# Minibinder variants against a Chloroflexota response regulator

The target was a response regulator transcription factor from Chloroflexota, possibly a single domain of it.

Target sequence: MRGGDVTQVSGKEYERGIVAGQKHVLVIDDDPDFLDYVTIVLSANDYRVRTARSAGEGLEMMRQDLPDLVMLDVMISYALDGWDVSRQMQSDSRLRDIPVLIVSAIVSREDDDLLASDKGGRVDAFMSKPLEPSALLSCVAGLIRTS

Starting binder sequence: MKEELKKLKKIFSKEEIKEIEEELKEFIELLGEGYRIARKKGKDPEGFLEAIFMFYEIRRELRKLRKQ

In silico complex, binder last:
């Protein structure tokens, strides 16, 4: 057992693993390459990033550790499970104020119709894949700042 | 660039392409560290982001080719 590191609060130790005041982004998407990419870009810009590959995993992770922003793929597992996540967040008083960035590989009139159909979930911004890093960083920073 | 990448399918097996994908993943992670270092030193880091995006796209295209 090496847990000799029982320090409760050393600013330097937290700077090595978790930075105080660091913003937390949860990314829910079943594409592992996309998750890796977003994690690299956001972590390099001092965000803490957690990832989930399913709607259920994402919801459980949110309840355990509230993120400052959720990035959510509309088409998790070839279904529109992303909207179900957003709806469940909206119905939960702990989660409903967390901003939601919807991402999609499909930029079509059907995606516009889904947004316009009032699925009952929260959507604060929409981006189509592939996500250019500068656009991604600007969108994320803006959503976290205004929430 | 897609035309150039298609030539790799004629030269390399699917398993060899997968090995290249894994090496690109490691290189992309290294670029992420380079970006972090450049930011801390007050140097212009945007070239690292551009490179990360480019190699991520190359890696995606290789995976599409491998699965054909």
């Amino acid at each position: 057992m090496r847990g000799g590191d029982v320090t409760q609060v050393s600013g330097k130790e937290y700077e090595r693993g978790i930075v105080a005041g660091q913003k937390h982004v949860l990314v829910i998407d079943d594409d592992p390459d996309f998750l890796d990419y977003v994690t690299i870009v956001l972590s390099a810009n001092d965000y803490r990033v957690r990832t989930a590959r399913s709607a259920g995993e994402g919801l459980e992770m949110m309840r355990q550790d509230l993120p400052d922003l959720v990035m959510l793929d509309v088409m998790i597992s070839y279904a529109l499970d992303g909207w179900d996540v957003s709806r469940q967040m909206q119905s939960d008083s702990r989660l409903r104020d967390i901003p939601v960035l919807i991402v999609s590989a499909i930029v079509s009139r059907e995606d516009d119709d889904l947004l316009a159909s009032d699925k009952g979930g929260r959507v604060d911004a929409f981006m189509s894949k592939p996500l250019e890093p500068s656009a991604l960083l600007s969108c994320v920073a803006g959503l976290i700042r205004t929430s | 660039m897609k035309e150039e990448l298609k030539k790799l399918k004629k030269i390399f097996s699917k398993e060899e392409i997968k090995e290249i994908e894994e090496e690109l993943k490691e290189f992309i992670e290294l670029l992420g560290e380079g970006y972090r270092i450049a930011r801390k030193k007050g140097k212009d880091p945007e070239g690292f982001l551009e490179a990360i995006f480019m190699f991520y796209e190359i890696r995606r295209e290789l995976r599409k080719l491998r699965k054909q």

All structures and binding outcomes here are computed predictions, unsupported by any affinity measurement.

## 1. Binder positions 25, 49 and 53

K25→I + L49→M + F53→Y altered the starting design, the current lead at this stage. Binder K25, in helix 2, formed a salt bridge with target D36. In helix 3, L49 touched target P133, and F53 lay against Y37 and the P130–P133 stretch.

Predicted affinity was lower, and the variant could not be placed reliably. Losing the charge pair or adding a hydroxyl to a largely nonpolar contact may have been responsible.

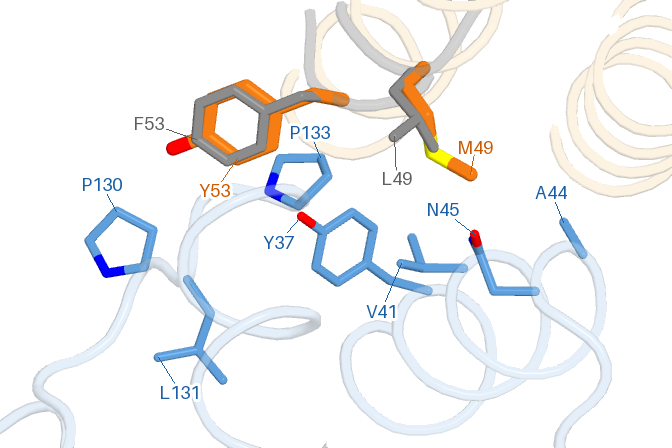
F53→Y and L49→M near target Y37, P130 and P133, with old side chains gray, new ones orange and target residues blue. Dashes in these pictures mark polar contacts in a single prediction; the discussion ignores those that don't recur across predictions.

## 2. Binder positions 36, 39 and 56

In R36→K + R39→W + Y56→F, the replaced R36 had touched target A44, and Y56 target Y37. Binder R39 had hydrogen-bonded to the A44 backbone, contacted N45 and paired with D46.

The combination was predicted to be strongly deleterious and gave no dependable binding geometry. Tryptophan cannot form a salt bridge, one plausible cost among the three edits.

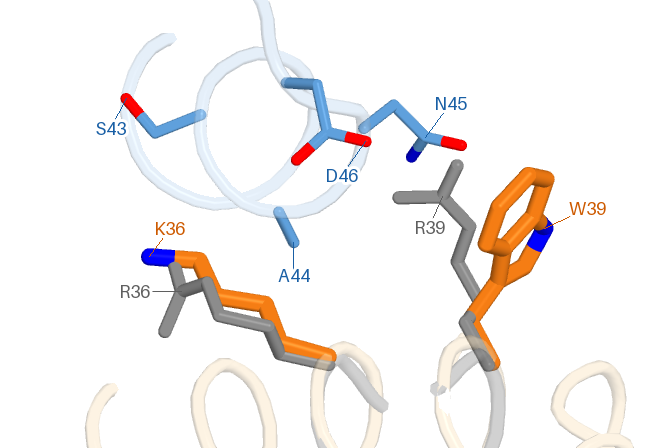
R39→W and R36→K beside target A44, N45 and D46, with the variant overlaid on the earlier design's pose.

## 3. Binder positions 29, 53 and 59

E29→D + F53→L + R59→I changed a glutamate that grazed target I40, the phenylalanine against target Y37, and an arginine paired with target D33.

These edits were expected to reduce affinity sharply. The pose was uncertain, but a smaller nonpolar surface at 53 and lost charge at 59 offered likely explanations.

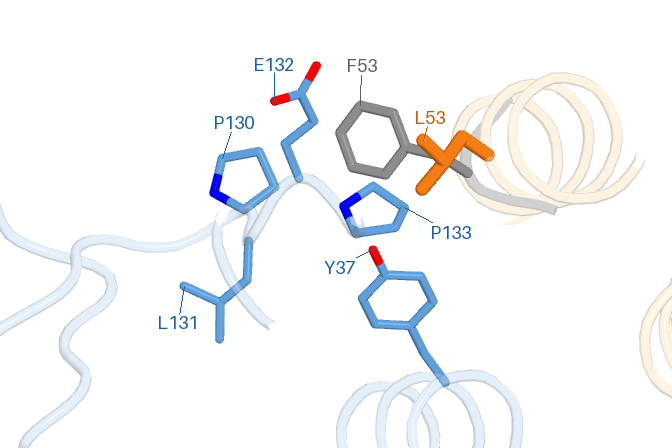
F53→L near target Y37 and P130–P133, with the variant superimposed on the earlier design's pose.

## 4. Binder positions 52 and 59

I52→T + R59→L replaced two helix 3 residues: I52, which rested against target Y37, and R59, the partner of target D33.

Predicted affinity was much lower, with no trustworthy pose. Both edits plausibly mismatched the surface, placing a polar group by an aromatic ring and a hydrocarbon by a carboxylate.

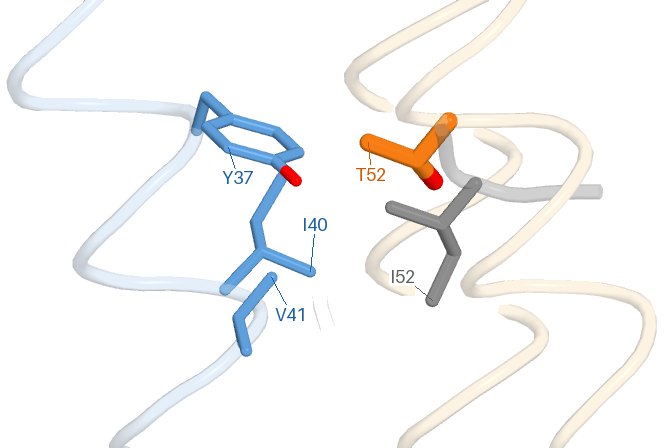
I52→T beside target Y37, I40 and V41.

## 5. Binder positions 35 and 39

Y35→S + R39→K involved neighbours on helix 2. Binder Y35 contacted target A44 and N45, hydrogen-bonding to the latter, while R39 engaged A44, N45 and D46.

The pair was predicted to be neutral and was not retained. S35 only brushed A44, while K39 kept the D46 salt bridge without the backbone hydrogen bond. The tyrosine thus seemed dispensable, and positive charge perhaps sufficed at 39 here.

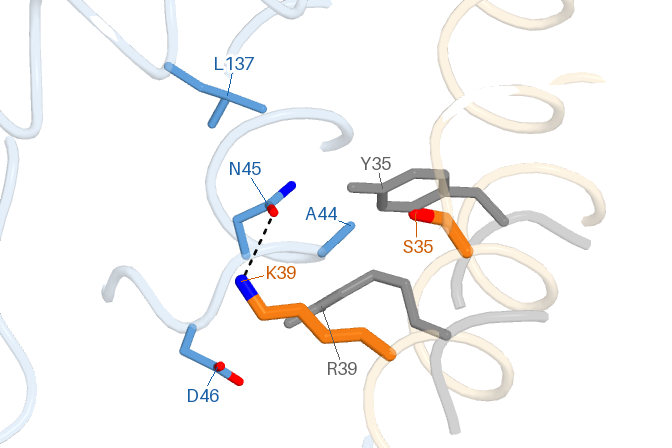
R39→K and Y35→S near target A44, N45 and D46.

## 6. Binder positions 32 and 53

G32→S + F53→L enlarged a glycine in marginal contact with target I40 and shrank the phenylalanine spanning target Y37 and P130–P133.

The variant was expected to reduce affinity, and its placement was unreliable. This second loss involving L53 suggested a need for phenylalanine's broad ring, although serine might also have crowded I40.

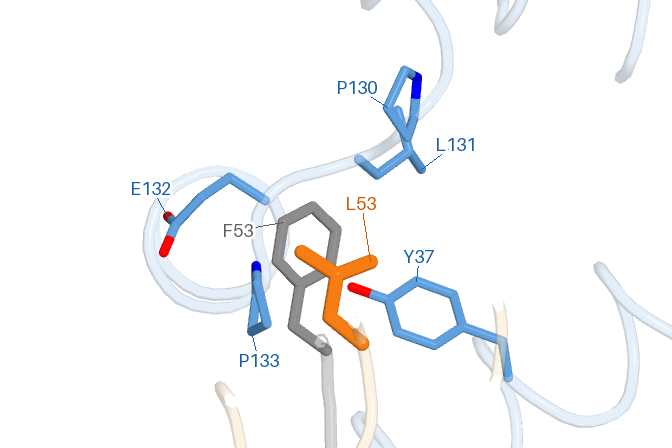
F53→L facing target Y37 and P130–P133.

## 7. Binder positions 21 and 60

E21→Y + R60→S changed a helix 2 glutamate with no persistent target contact and a helix 3 arginine that skimmed target P130.

Predicted affinity was much higher, and the variant became the current lead. Y21 lay against target D33 and hydrogen-bonded to it, while S60 touched D33 lightly. Binder R59 gained a salt bridge to target D36, and E57 lost contact with P130. Trading a negative charge for a hydrogen-bond donor near an acidic patch probably helped, though neither edit was tested alone.

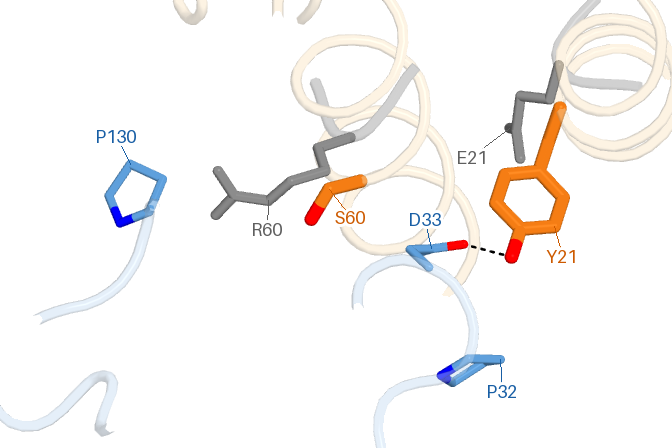
E21→Y and R60→S with target P32, D33 and P130.

## 8. Binder positions 39 and 56

R39→K + Y56→F was applied to the current lead, where R39 bonded to the target's A44 backbone and D46, and Y56 lay against D33, F34 and Y37.

These conservative edits were predicted to be strongly deleterious. K39 kept the salt bridge and hydrogen-bonded to N45 instead, and F56 kept the same neighbours, so the contacts did not explain the loss. Lysine's earlier tolerance in variant 5 cast suspicion on the missing hydroxyl at 56, although the background differed.

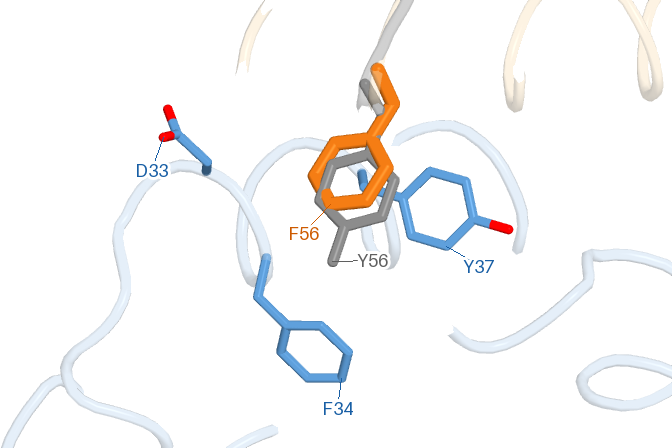
Y56→F against target D33, F34 and Y37.

## 9. Binder positions 59, 60 and 63

R59→I + S60→P + R63→N remodelled the end of helix 3. Binder R59 paired with target D33 and D36, S60 grazed D33, and R63 rested against P32 and D33.

A large reduction in affinity was predicted, and no pose was well defined. Removing positive charge opposite the aspartates was probably costly, and proline may have distorted the helix.

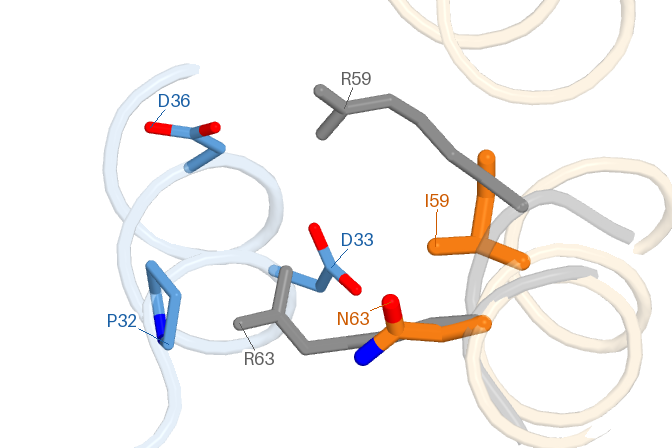
R63→N and R59→I near target P32, D33 and D36.

## 10. Binder positions 25, 28 and 56

K25→H + I28→Y + Y56→E replaced the lysine paired with target D36, an isoleucine against I40, and the tyrosine covering D33, F34 and Y37.

Predicted affinity was far lower, and the binder's position was unresolved. Glutamate at 56 would exchange aromatic packing for possible repulsion from D33, while mostly uncharged histidine would replace lysine poorly.

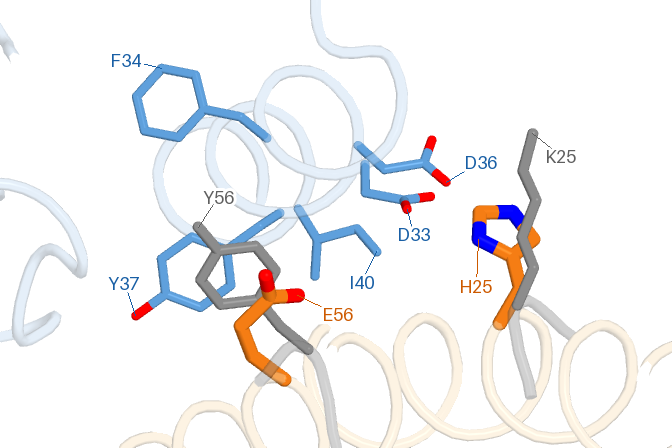
Y56→E and K25→H near target D33, F34, D36 and Y37.

## 11. Binder positions 28 and 49

I28→M + L49→E altered two nonpolar contacts: binder I28 with target I40, and binder L49 with target V41 and P133.

The pair was expected to enhance affinity and was carried forward into the current lead. M28 still met I40, and E49 retained P133 but not V41. Binder Y35 shifted its packing from N45 to V41, and binder K40 gained a salt bridge with target D46. The benefit may have come from this resettling, with neither edit separately responsible on the available evidence.

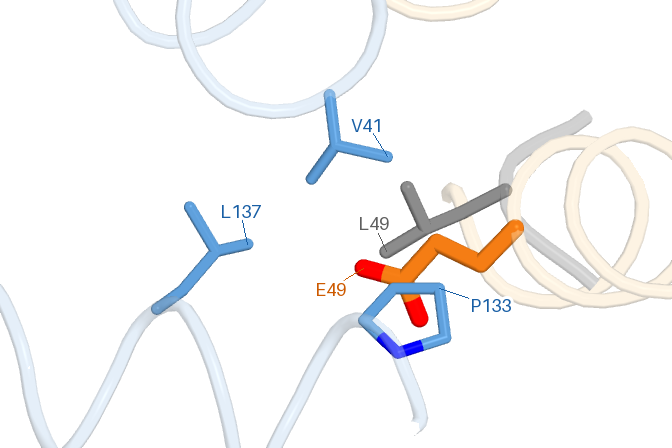
L49→E beside target V41, P133 and L137.

## 12. Binder positions 29 and 60

E29→H + S60→F put rings at two lightly engaged positions, E29 by target I40 and S60 by target D33.

The edits were predicted to be highly deleterious. H29 hydrogen-bonded to target D36 and F60 reached A105, but binder K25, M28 and R36 lost their packing against D36, I40 and A44, respectively. The new contacts apparently came at the expense of helix 2's established fit.

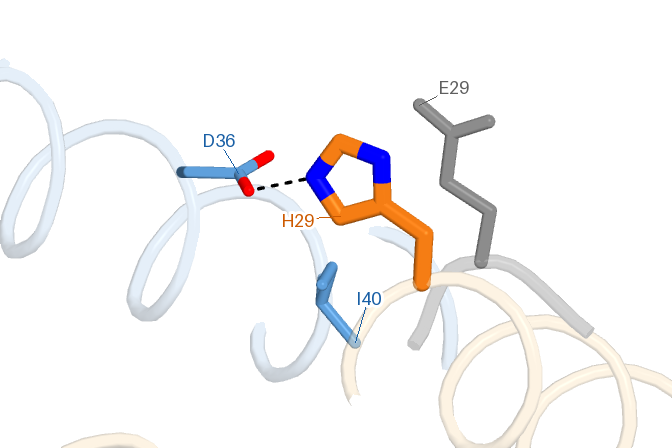
E29→H near target D36 and I40.

## 13. Binder positions 52, 60 and 63

In I52→L + S60→T + R63→M, the original I52 contacted target Y37 and I40, and S60 brushed D33. Binder R63 formed salt bridges with D31 and D33 and touched P32.

Predicted affinity was considerably lower. L52 kept I40 but lost Y37, while T60 and M63 only grazed D33. Binder K25 stopped packing against target D36, and R39 lost its bonds to A44 and D46. Altered shape at 52 and lost charge at 63 may together have unseated the binder.

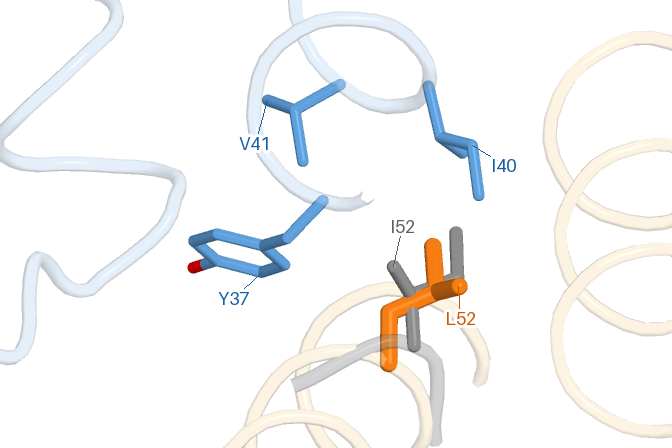
I52→L beside target Y37, I40 and V41.

## 14. Binder positions 52, 59 and 60

I52→Y + R59→F + S60→N changed the isoleucine against target Y37 and I40, the arginine bridging D33 and D36, and the serine near D33.

The set was expected to reduce affinity greatly and yielded no credible pose. Tyrosine may have been too bulky at 52, and phenylalanine could not replace the salt bridges at 59.

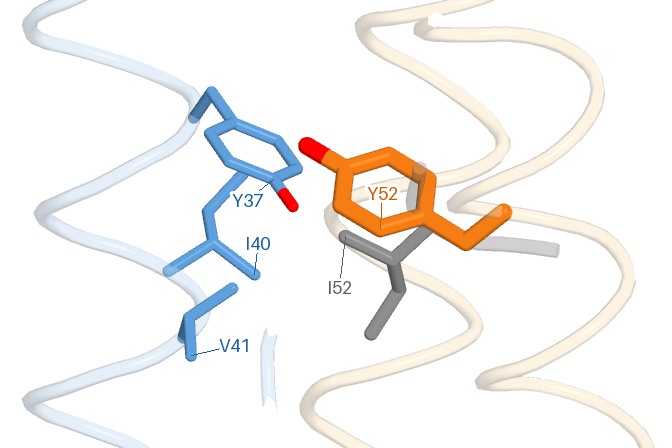
I52→Y facing target Y37, I40 and V41.

## 15. Binder positions 49 and 63

E49→P + R63→A replaced the glutamate touching target P133 and the arginine engaging target D31, P32 and D33.

Predicted affinity was lower. P49 still met P133, but A63 had only slight contact with D33. Binder K25 lost its packing against target D36, and R39 its contacts with A44 and N45. Similar distant losses in variant 13 suggested that R63 steadied the whole interface, though proline could also have contributed.

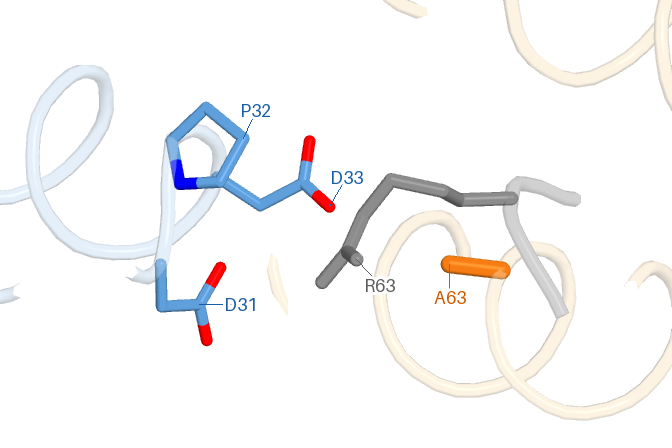
R63→A near target D31, P32 and D33.

## 16. Binder positions 35, 36 and 57

Y35→A + R36→D + E57→L changed three binder residues. Y35 touched target V41 and A44 and hydrogen-bonded to N45, R36 touched A44, and E57 had no lasting contact.

The combination was predicted to be beneficial and became the current lead. L57 settled against target P130, A35 only skimmed A44, and binder D36 kept the A44 contact despite lying near the similarly charged target D46. Binder E49 now hydrogen-bonded to N45, and E29 packed against I40. These gains plausibly outweighed the lost tyrosine and any repulsion.

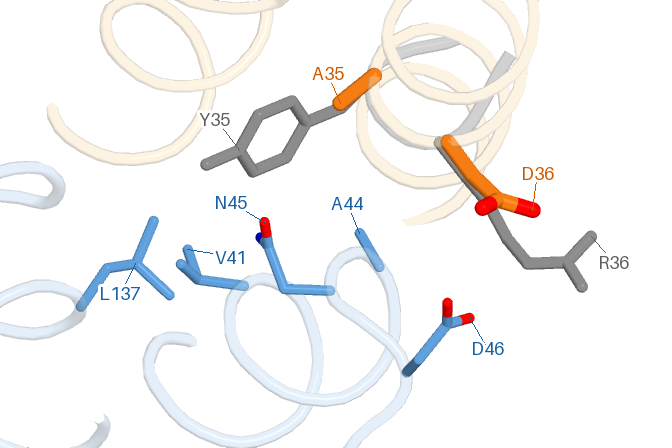
R36→D and Y35→A near target A44, N45 and D46.

## 17. Binder positions 41 and 54

K41→A + M54→F altered one residue each in helices 2 and 3, neither in sustained contact with the target.

The edits were predicted to be neutral, leaving the current lead unchanged. Neither replacement engaged the target consistently, which probably explained the result.

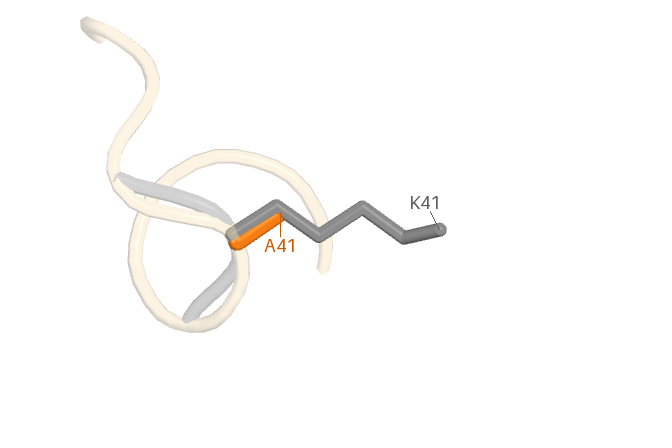
K41→A, with no target residue near enough to be drawn.

## What the predictions favor

The best design was variant 16, carrying E21→Y + I28→M + Y35→A + R36→D + L49→E + E57→L + R60→S. Its interface was confidently modelled, and its predicted affinity was much higher than that of the starting design.

Final binder sequence: MKEELKKLKKIFSKEEIKEIYEELKEFMELLGEGADIARKKGKDPEGFEEAIFMFYLIRSELRKLRKQ

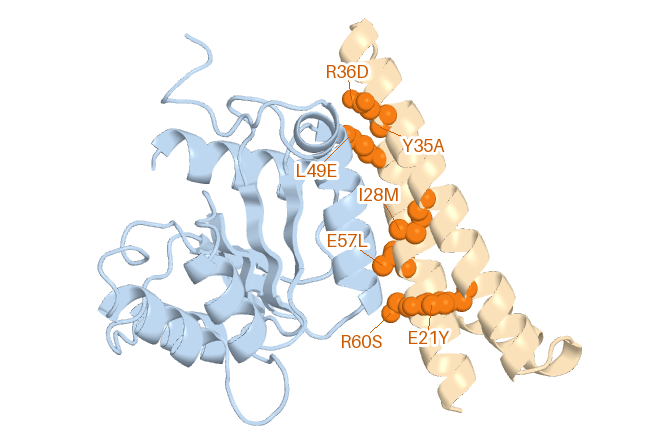
The final complex, with the target pale blue, the binder pale orange and side chains differing from the start as orange spheres.

Because edits came in groups, preferences at individual positions remained inferences. The predictions favored a nonpolar centre, with binder M28, I52, F53, Y56 and L57 covering target F34, Y37, I40 and the P130–P133 stretch. Around it they favored complementary charge: binder K25, R59 and R63 facing the acidic patch around target D33 and D36, Y21 hydrogen-bonding to D33, and binder R39 and K40 pairing with target D46. Position 49 accepted a glutamate able to reach target N45, while 35 and 60 could be small.

The predictions argued against removing positive charge at binder positions 25, 39, 59 or 63, or adding rings at 29 and 60 together. They also disfavored replacing I52, F53 or Y56, where even close substitutes appeared only in variants with lower predicted affinity.